The target is the tRNA-m1A22 methylase from Staphylococcus.

Target sequence: MILQSNIQTENLRQTLQQLNYEIIDEIIMEEKGHIYEIVVAEYSTQLIELSSDELKFGPKLLNNKNEYFIKKWQRELEALYHIKSKLNTEQHHQRLAQINDEIAVIERVL

Starting nanobody, numbered sequentially along the chain: QVQLQESGGGLVQAGGSLRLSCAASGNTFILVVMGWYRQAPGKEREFVAAITRSGNTRYADSVKGRFTISRDNAKNTVYLQMNSLKPEDTAVYYCASLSGDYWGQGTQVTVSS

Folding the sequences together gives this model.
Amino acid sequence: MILQSNIQTENLRQTLQQLNYEIIDEIIMEEKGHIYEIVVAEYSTQLIELSSDELKFGPKLLNNKNEYFIKKWQRELEALYHIKSKLNTEQHHQRLAQINDEIAVIERVL
Amino acid sequence: QVQLQESGGGLVQAGGSLRLSCAASGNTFILVVMGWYRQAPGKEREFVAAITRSGNTRYADSVKGRFTISRDNAKNTVYLQMNSLKPEDTAVYYCASLSGDYWGQGTQVTVSS
């Protein structure tokens, strides 16, 4: 089964895990300025468990971080920092904590 | 919100060296992965090198062993040391965020034989 996603591939991986599909390959690429992820999965008779990093970034992509992987996640960091710049600690402390946590997760894998 | 300015380009003989600099200003905290691209006349822009805030580096195969990328986070500056230059290295060199969202204006490097 070959699946293509350009948004929220984490949700796709969560669904594959819930359906007990093993991710056997992943491709990240750019076409006409848009980043796409392709997930290749097979049904498994064994339990499929992915870490939070594997769900977010892709178990196969984490092992082969090409230029498009870096491009995607640097774009996400720039977006998160932009949102962060619009918030203040007095009114948005919980949202700021969530943003900072997400930034830290992404920076850890780059 | 981020401005990038390259410097250090010029004319150099084959086998020579140049050092490019990229000064960043504005919201520089967003610049986690920075790098260099180049574009020769009539060709597509191509990746040259990248460096993360923590200092991890990546290089295109065509420049590996000859070019060195570095950065000074306190000065918000990224460098490209180019050694053993070849005529095929002739191009406009661009500093960029690896997102592709922020680019400098470019600096010309010309390598004569």

All structures and binding effects here are computed predictions, not measurements.

Round 1 tries I30N, L98Y and S99D. Binder I30 makes a backbone hydrogen bond to target Q74 and rests against E78 and Y81. Binder L98 lies on target I70, and binder S99 touches target Q74 and hydrogen-bonds to R75 and E78. Relative to the reference, the best design so far, predicted binding deteriorates. The variant cannot be placed reliably, so contacts offer no explanation. The starting design remains the reference.

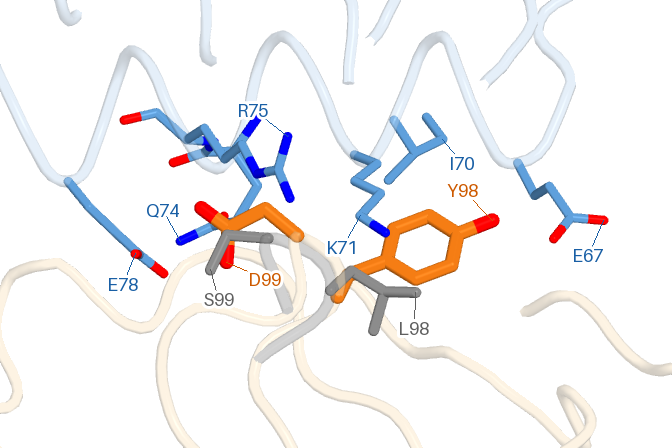
S99D and L98Y overlaid on the reference pose near target I70, R75 and E78, with old side chains gray, new ones orange and target residues blue. Dashes in these pictures mark polar contacts in a single prediction; the text goes by what most predictions agree on, which may be fewer bonds.

Round 2 pairs L31E with V33Q. Binder L31 only grazes target Q74, while binder V33 sits against target I70 and L110 and bonds to Q74 through its backbone. Incorporating both is expected to reduce affinity. No dependable pose emerges. Both edits put polar groups in place of hydrocarbon, and either could be responsible.

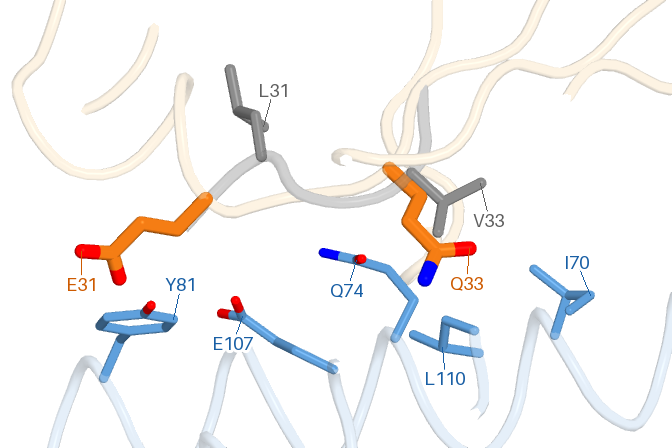
V33Q and L31E overlaid on the reference pose near target I70, Q74 and L110.

Round 3 combines R58G, L98Y and S99R. Binder R58 and L98 both lean on target I70, and binder S99 bonds to target R75 and E78. The variant's computed affinity decreases. Its placement is uncertain, though glycine would give up side-chain packing and arginine would bring positive charge near target R75.

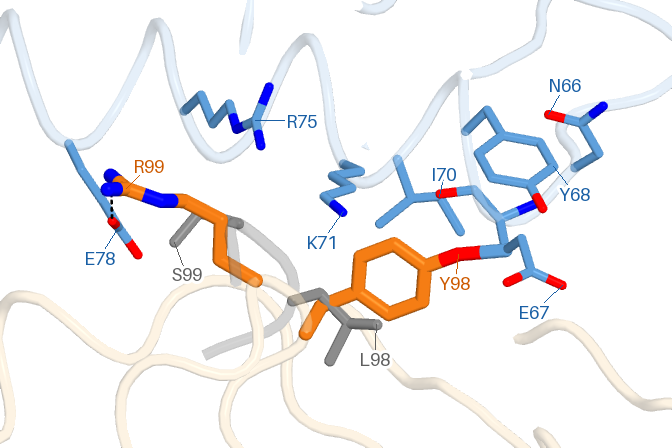
S99R and L98Y with target I70, K71, R75 and E78.

Round 4 makes the single edit L98M, where the binder's leucine contacts target I70. With this edit, the nanobody is predicted to bind better. Methionine keeps that contact, while binder F47 gains packing against target E67 and binder R58 gains a hydrogen bond to the backbone of target K65. The flexible, unbranched side chain may let its neighbours settle closer. L98M is carried forward.

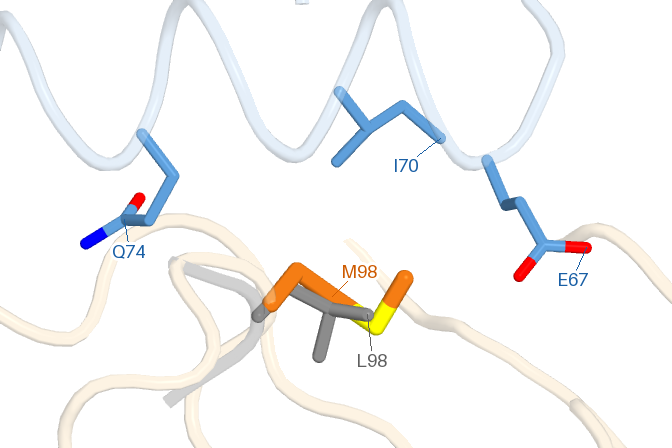
L98M with target E67, I70 and Q74.

Round 5 tries F29S and T52S. Binder F29 lies against target Y81, and binder T52 just brushes target L110. The model suggests that these edits leave affinity much higher than before. Binder S29 largely lets go of target Y81, but binder S52 and N56 now hydrogen-bond to the backbone of target L110. Binder V32 gains a backbone bond to target Q74, while binder R58 loses its bond to target K65. Removing threonine's methyl may allow a closer approach, though the edits are not tested separately. Both join the reference.

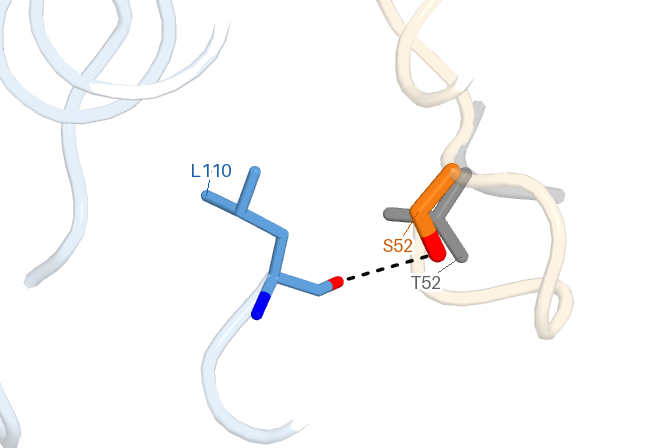
T52S beside target L110.

Round 6 combines N56D, R58N and S99G. Binder N56 bonds to the backbone of target L110, binder R58 rests on target I70, and binder S99 engages target Q74, R75 and E78. The variant is modelled as a poorer binder. Binder D56 has no stable contact, binder N58 touches target I70 and bonds to the K65 backbone, and binder G99 has only a backbone bond to target E78. Binder V32 and D101 gain contacts, but V32 loses its bond to target Q74, and binder R53 loses its salt bridge to target E107. The losses apparently outweigh the gains.

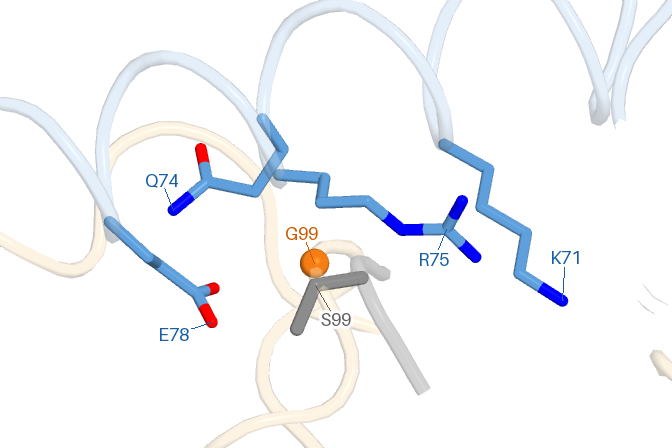
S99G with target Q74, R75 and E78.

Round 7 brings S54L, R58M and D101K. Binder S54 skims target L110, binder R58 contacts target I70, and binder D101 sits near the similarly charged target E78. Relative to the reference, predicted binding improves. Binder M58 spreads across target K65, N66, E67 and I70, while binder L54 and K101 make only glancing contact. Broader packing and relief of charge repulsion are both plausible causes. All three edits are kept.

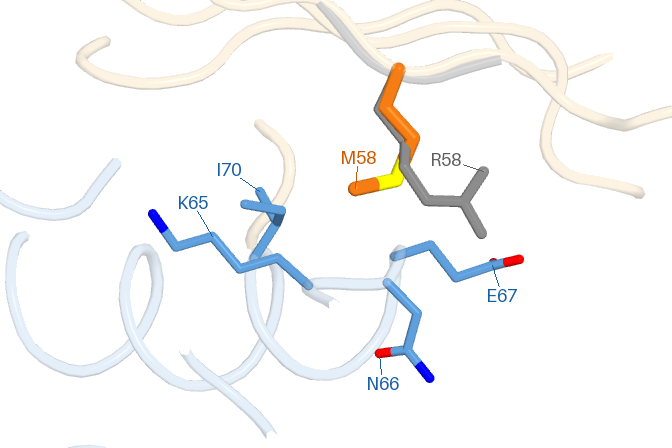
R58M with target K65, N66, E67 and I70.

Round 8 pairs S29Y with R53F. Binder S29 hardly reaches target Y81, and binder R53 forms the salt bridge with target E107. Incorporating these edits is predicted to reduce affinity sharply. There is no reliable pose. Phenylalanine cannot pair with a carboxylate, which makes the salt bridge a likely but unproven cause.

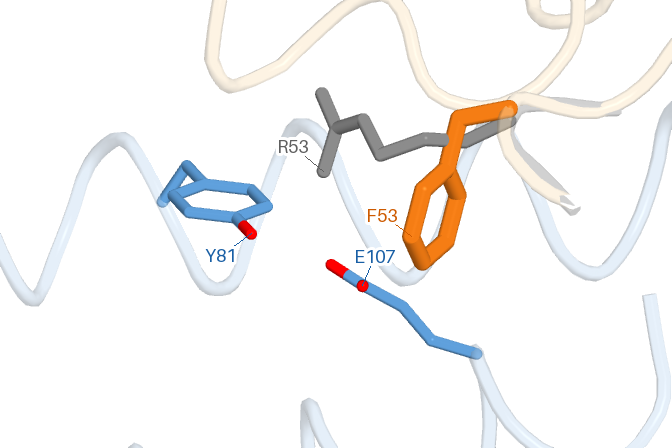
R53F overlaid on the reference pose near target Y81 and E107.

Round 9 tests S29W alone, replacing the binder serine at the edge of target Y81. The variant's predicted affinity is roughly maintained. Tryptophan restores packing against that tyrosine, so an aromatic contact here seems to add little. The reference keeps serine.

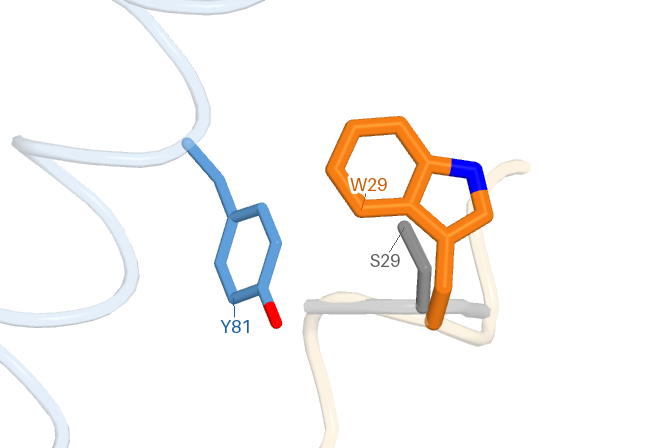
S29W beside target Y81.

Round 10 tests V32Q. Binder V32 nestles against target L77 and E107 and makes a backbone bond to Q74. If this edit is made, the nanobody is expected to bind much worse. The variant finds no convincing pose. A longer, polar side chain probably fits badly where compact valine meets the target's leucine.

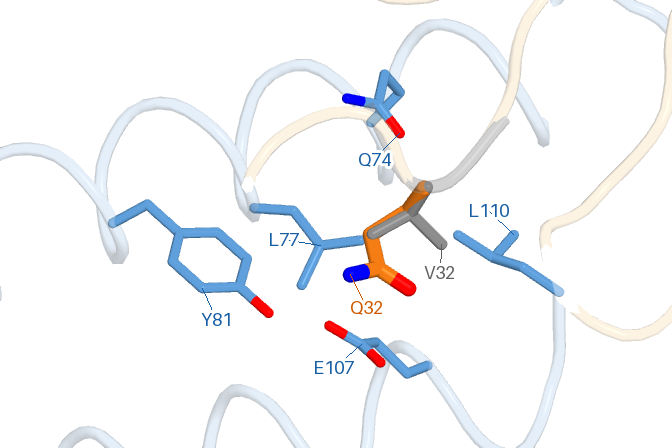
V32Q overlaid on the reference pose near target Q74, L77 and E107.

Round 11 combines L31D, S52A and M58L. Binder L31 grazes target Q74, binder S52 touches and bonds to target L110, and binder M58 covers target K65, N66, E67 and I70. The model puts affinity far lower than before. Binder D31 brings negative charge near target E78, binder A52 lacks the hydrogen-bonding hydroxyl, and binder L58 retains only target N66. Binder M98 also loses a contact with target Q74. Any of these could contribute.

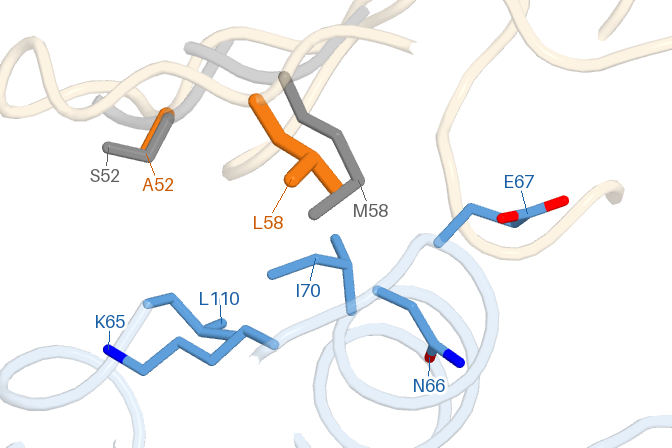
M58L and S52A with target K65, N66, I70 and L110.

Round 12 tries I30E, R53Q and S97T. Binder I30 rests on target E78 and Y81, binder R53 pairs with target E107, and binder S97 hydrogen-bonds to target E78. In the prediction, the variant behaves as a much weaker binder. Binder E30 still contacts target Q74 and Y81 but leaves E78, perhaps repelled by it. Binder Q53 holds no steady contact, and binder T97 loses the hydrogen bond. As in round 8, removing the salt bridge accompanies a large drop, again alongside other changes.

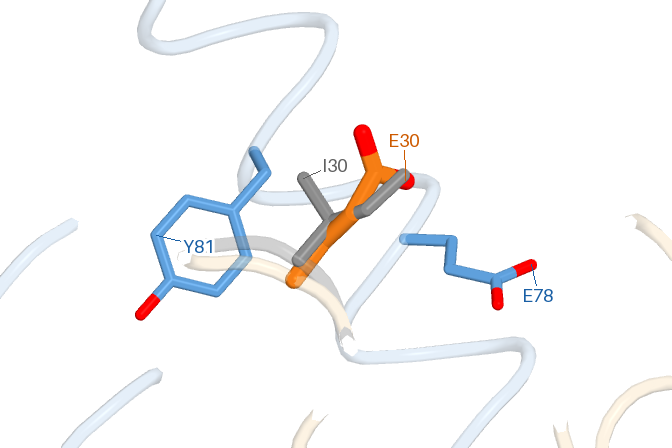
I30E with target E78 and Y81.

Round 13 tests I30W, where the binder's isoleucine contacts target E78 and Y81 and makes a backbone bond to Q74. Compared with the reference, computed binding deteriorates. Tryptophan keeps the same partners, so the contacts do not explain the result.

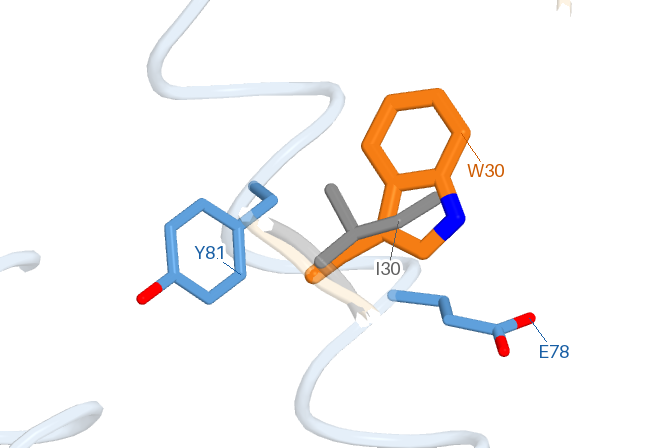
I30W with target E78 and Y81.

Round 14 combines S52L, S99E and Y102G. Binder S52 bonds to target L110, binder S99 bonds to target R75 and E78, and binder Y102 lies against that same glutamate. Incorporating all three is expected to reduce affinity greatly. No trustworthy pose results. Both serine sites may be short of room, and the new glutamate could repel target E78.

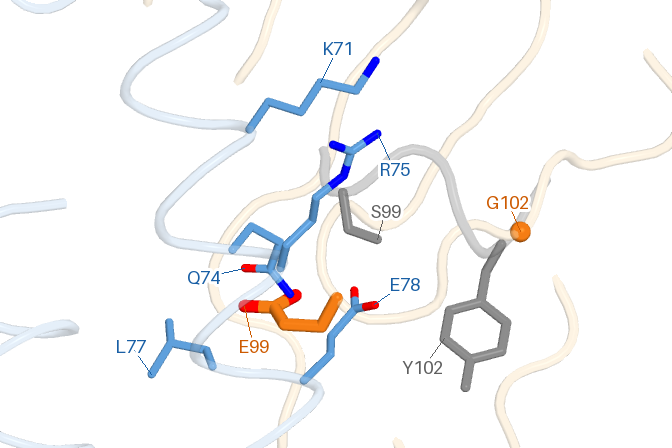
S99E and Y102G overlaid on the reference pose near target Q74, R75 and E78.

Round 15 tests L54W. Binder L54 lightly touches target E107, R108 and L110. The variant's modelled affinity decreases steeply, and its position on the target is unresolved. Although leucine makes little contact, there may be no space for a bulky indole next to binder R53.

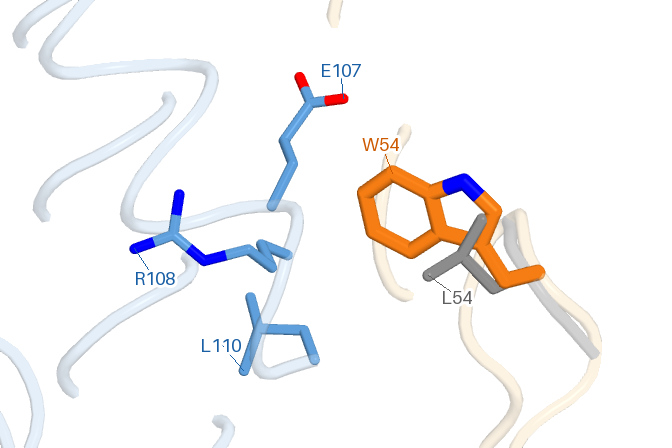
L54W overlaid on the reference pose near target E107, R108 and L110.

Round 16 brings S29N, S52R and S97D. Binder S29 skims target Y81, while binder S52 and S97 bond to target L110 and E78 respectively. If these edits are made, the nanobody is predicted to bind far worse. Without a reliable pose, crowding by the arginine and repulsion between the aspartate and target E78 remain conjectures.

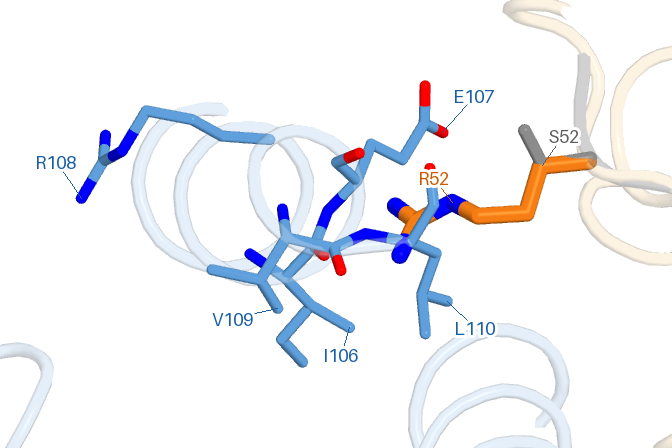
S52R overlaid on the reference pose near target E107, R108 and L110.

Round 17 tests L31S, at the binder leucine that scarcely meets target Q74. The model suggests that this leaves affinity far lower than before. The variant cannot be placed with confidence, and so slight a contact does not explain the drop. Glutamate and aspartate here also appear in poorer variants, so leucine may help hold the binder's CDR1 loop in shape.

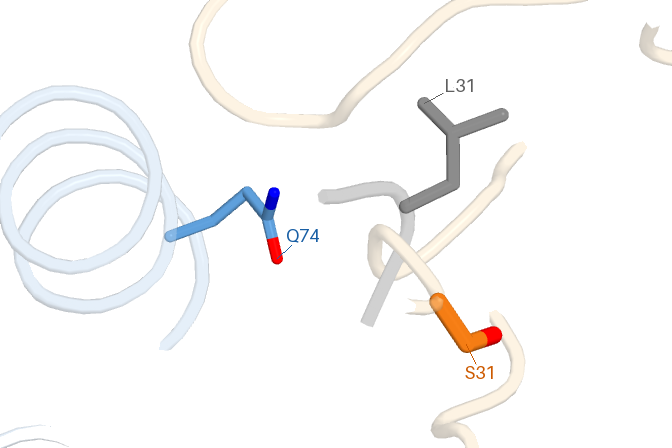
L31S overlaid on the reference pose near target Q74.

Round 18 combines L54V, M58Y and S97G. Binder L54 brushes target E107, R108 and L110, binder M58 spans target K65, N66, E67 and I70, and binder S97 bonds to target E78. The variant is modelled as an improved binder. Binder Y58 lies against target K65 and I70, binder V54 grazes target L110, and binder G97 has no lasting contact. The contacts alone do not explain the gain, though a flat ring may suit the hydrocarbon parts of lysine and isoleucine. All three edits enter the reference.

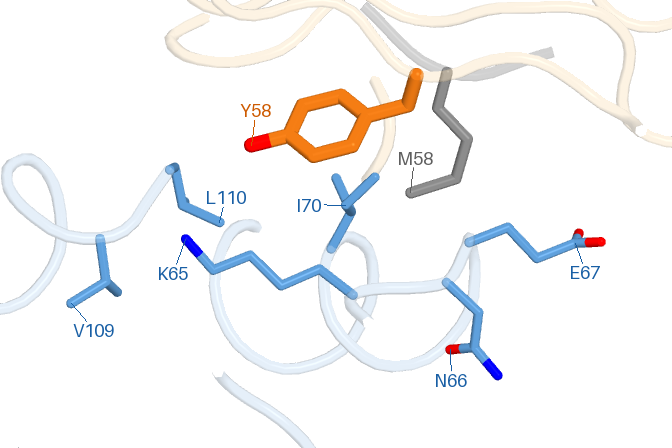
M58Y with target K65, N66, E67 and I70.

Round 19 tests S99R alone. Binder S99 fits against target Q74 and R75, with a backbone bond to R75 and a hydrogen bond to E78. Relative to the reference, predicted binding deteriorates severely, and no credible pose is found. Acidic, basic and glycine replacements all appear in poorer variants, which suggests that serine's small size and hydroxyl matter more than charge.

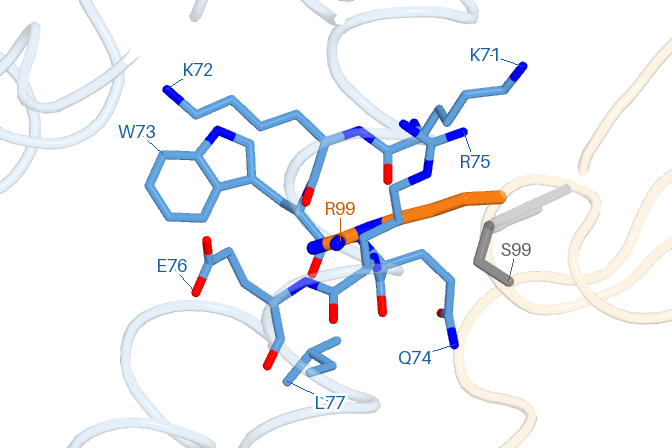
S99R overlaid on the reference pose near target K71, Q74 and R75.

The best design is the reference from round 18, which carries F29S, T52S, S54V, R58Y, S97G, L98M and D101K. It is predicted to bind far better than the starting nanobody, and its interface is modelled with confidence.

Final sequence: QVQLQESGGGLVQAGGSLRLSCAASGNTSILVVMGWYRQAPGKEREFVAAISRVGNTYYADSVKGRFTISRDNAKNTVYLQMNSLKPEDTAVYYCAGMSGKYWGQGTQVTVSS

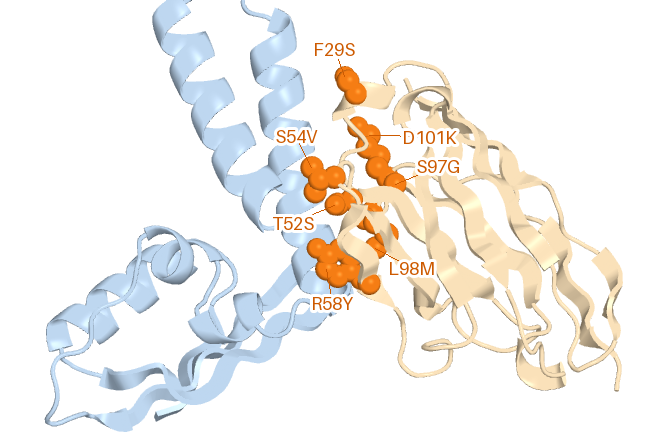
The whole final complex, with the target pale blue, the binder pale orange and side chains that differ from the start as orange spheres.

Against this target, the predictions favor hydrophobic packing on a helical surface, secured by hydrogen bonds. In CDR1, binder I30, V32 and V33 make backbone bonds to target Q74 while their aliphatic side chains cover target I70, L77, Y81 and L110. Binder L31 is best kept despite its slight contact. Around target I70, the binder does well with flexible M98 and aromatic Y58, although the tyrosine is only tested with other edits. Binder framework residue F47 adds packing on target E67.

The favored polar contacts come from binder S52 and N56 at the backbone of target L110, binder R53 at target E107 and Y81, and binder S99 at target R75 and E78. Binder position 29 accepts either serine or tryptophan, and the hydrogen bond from position 97 appears dispensable. On the binder, the predictions argue against polar residues at 31 and 32, tryptophan at 30 or 54, and replacing S99. From combined edits only, they also discourage replacing binder S52 or R53 and placing acidic side chains near target E78.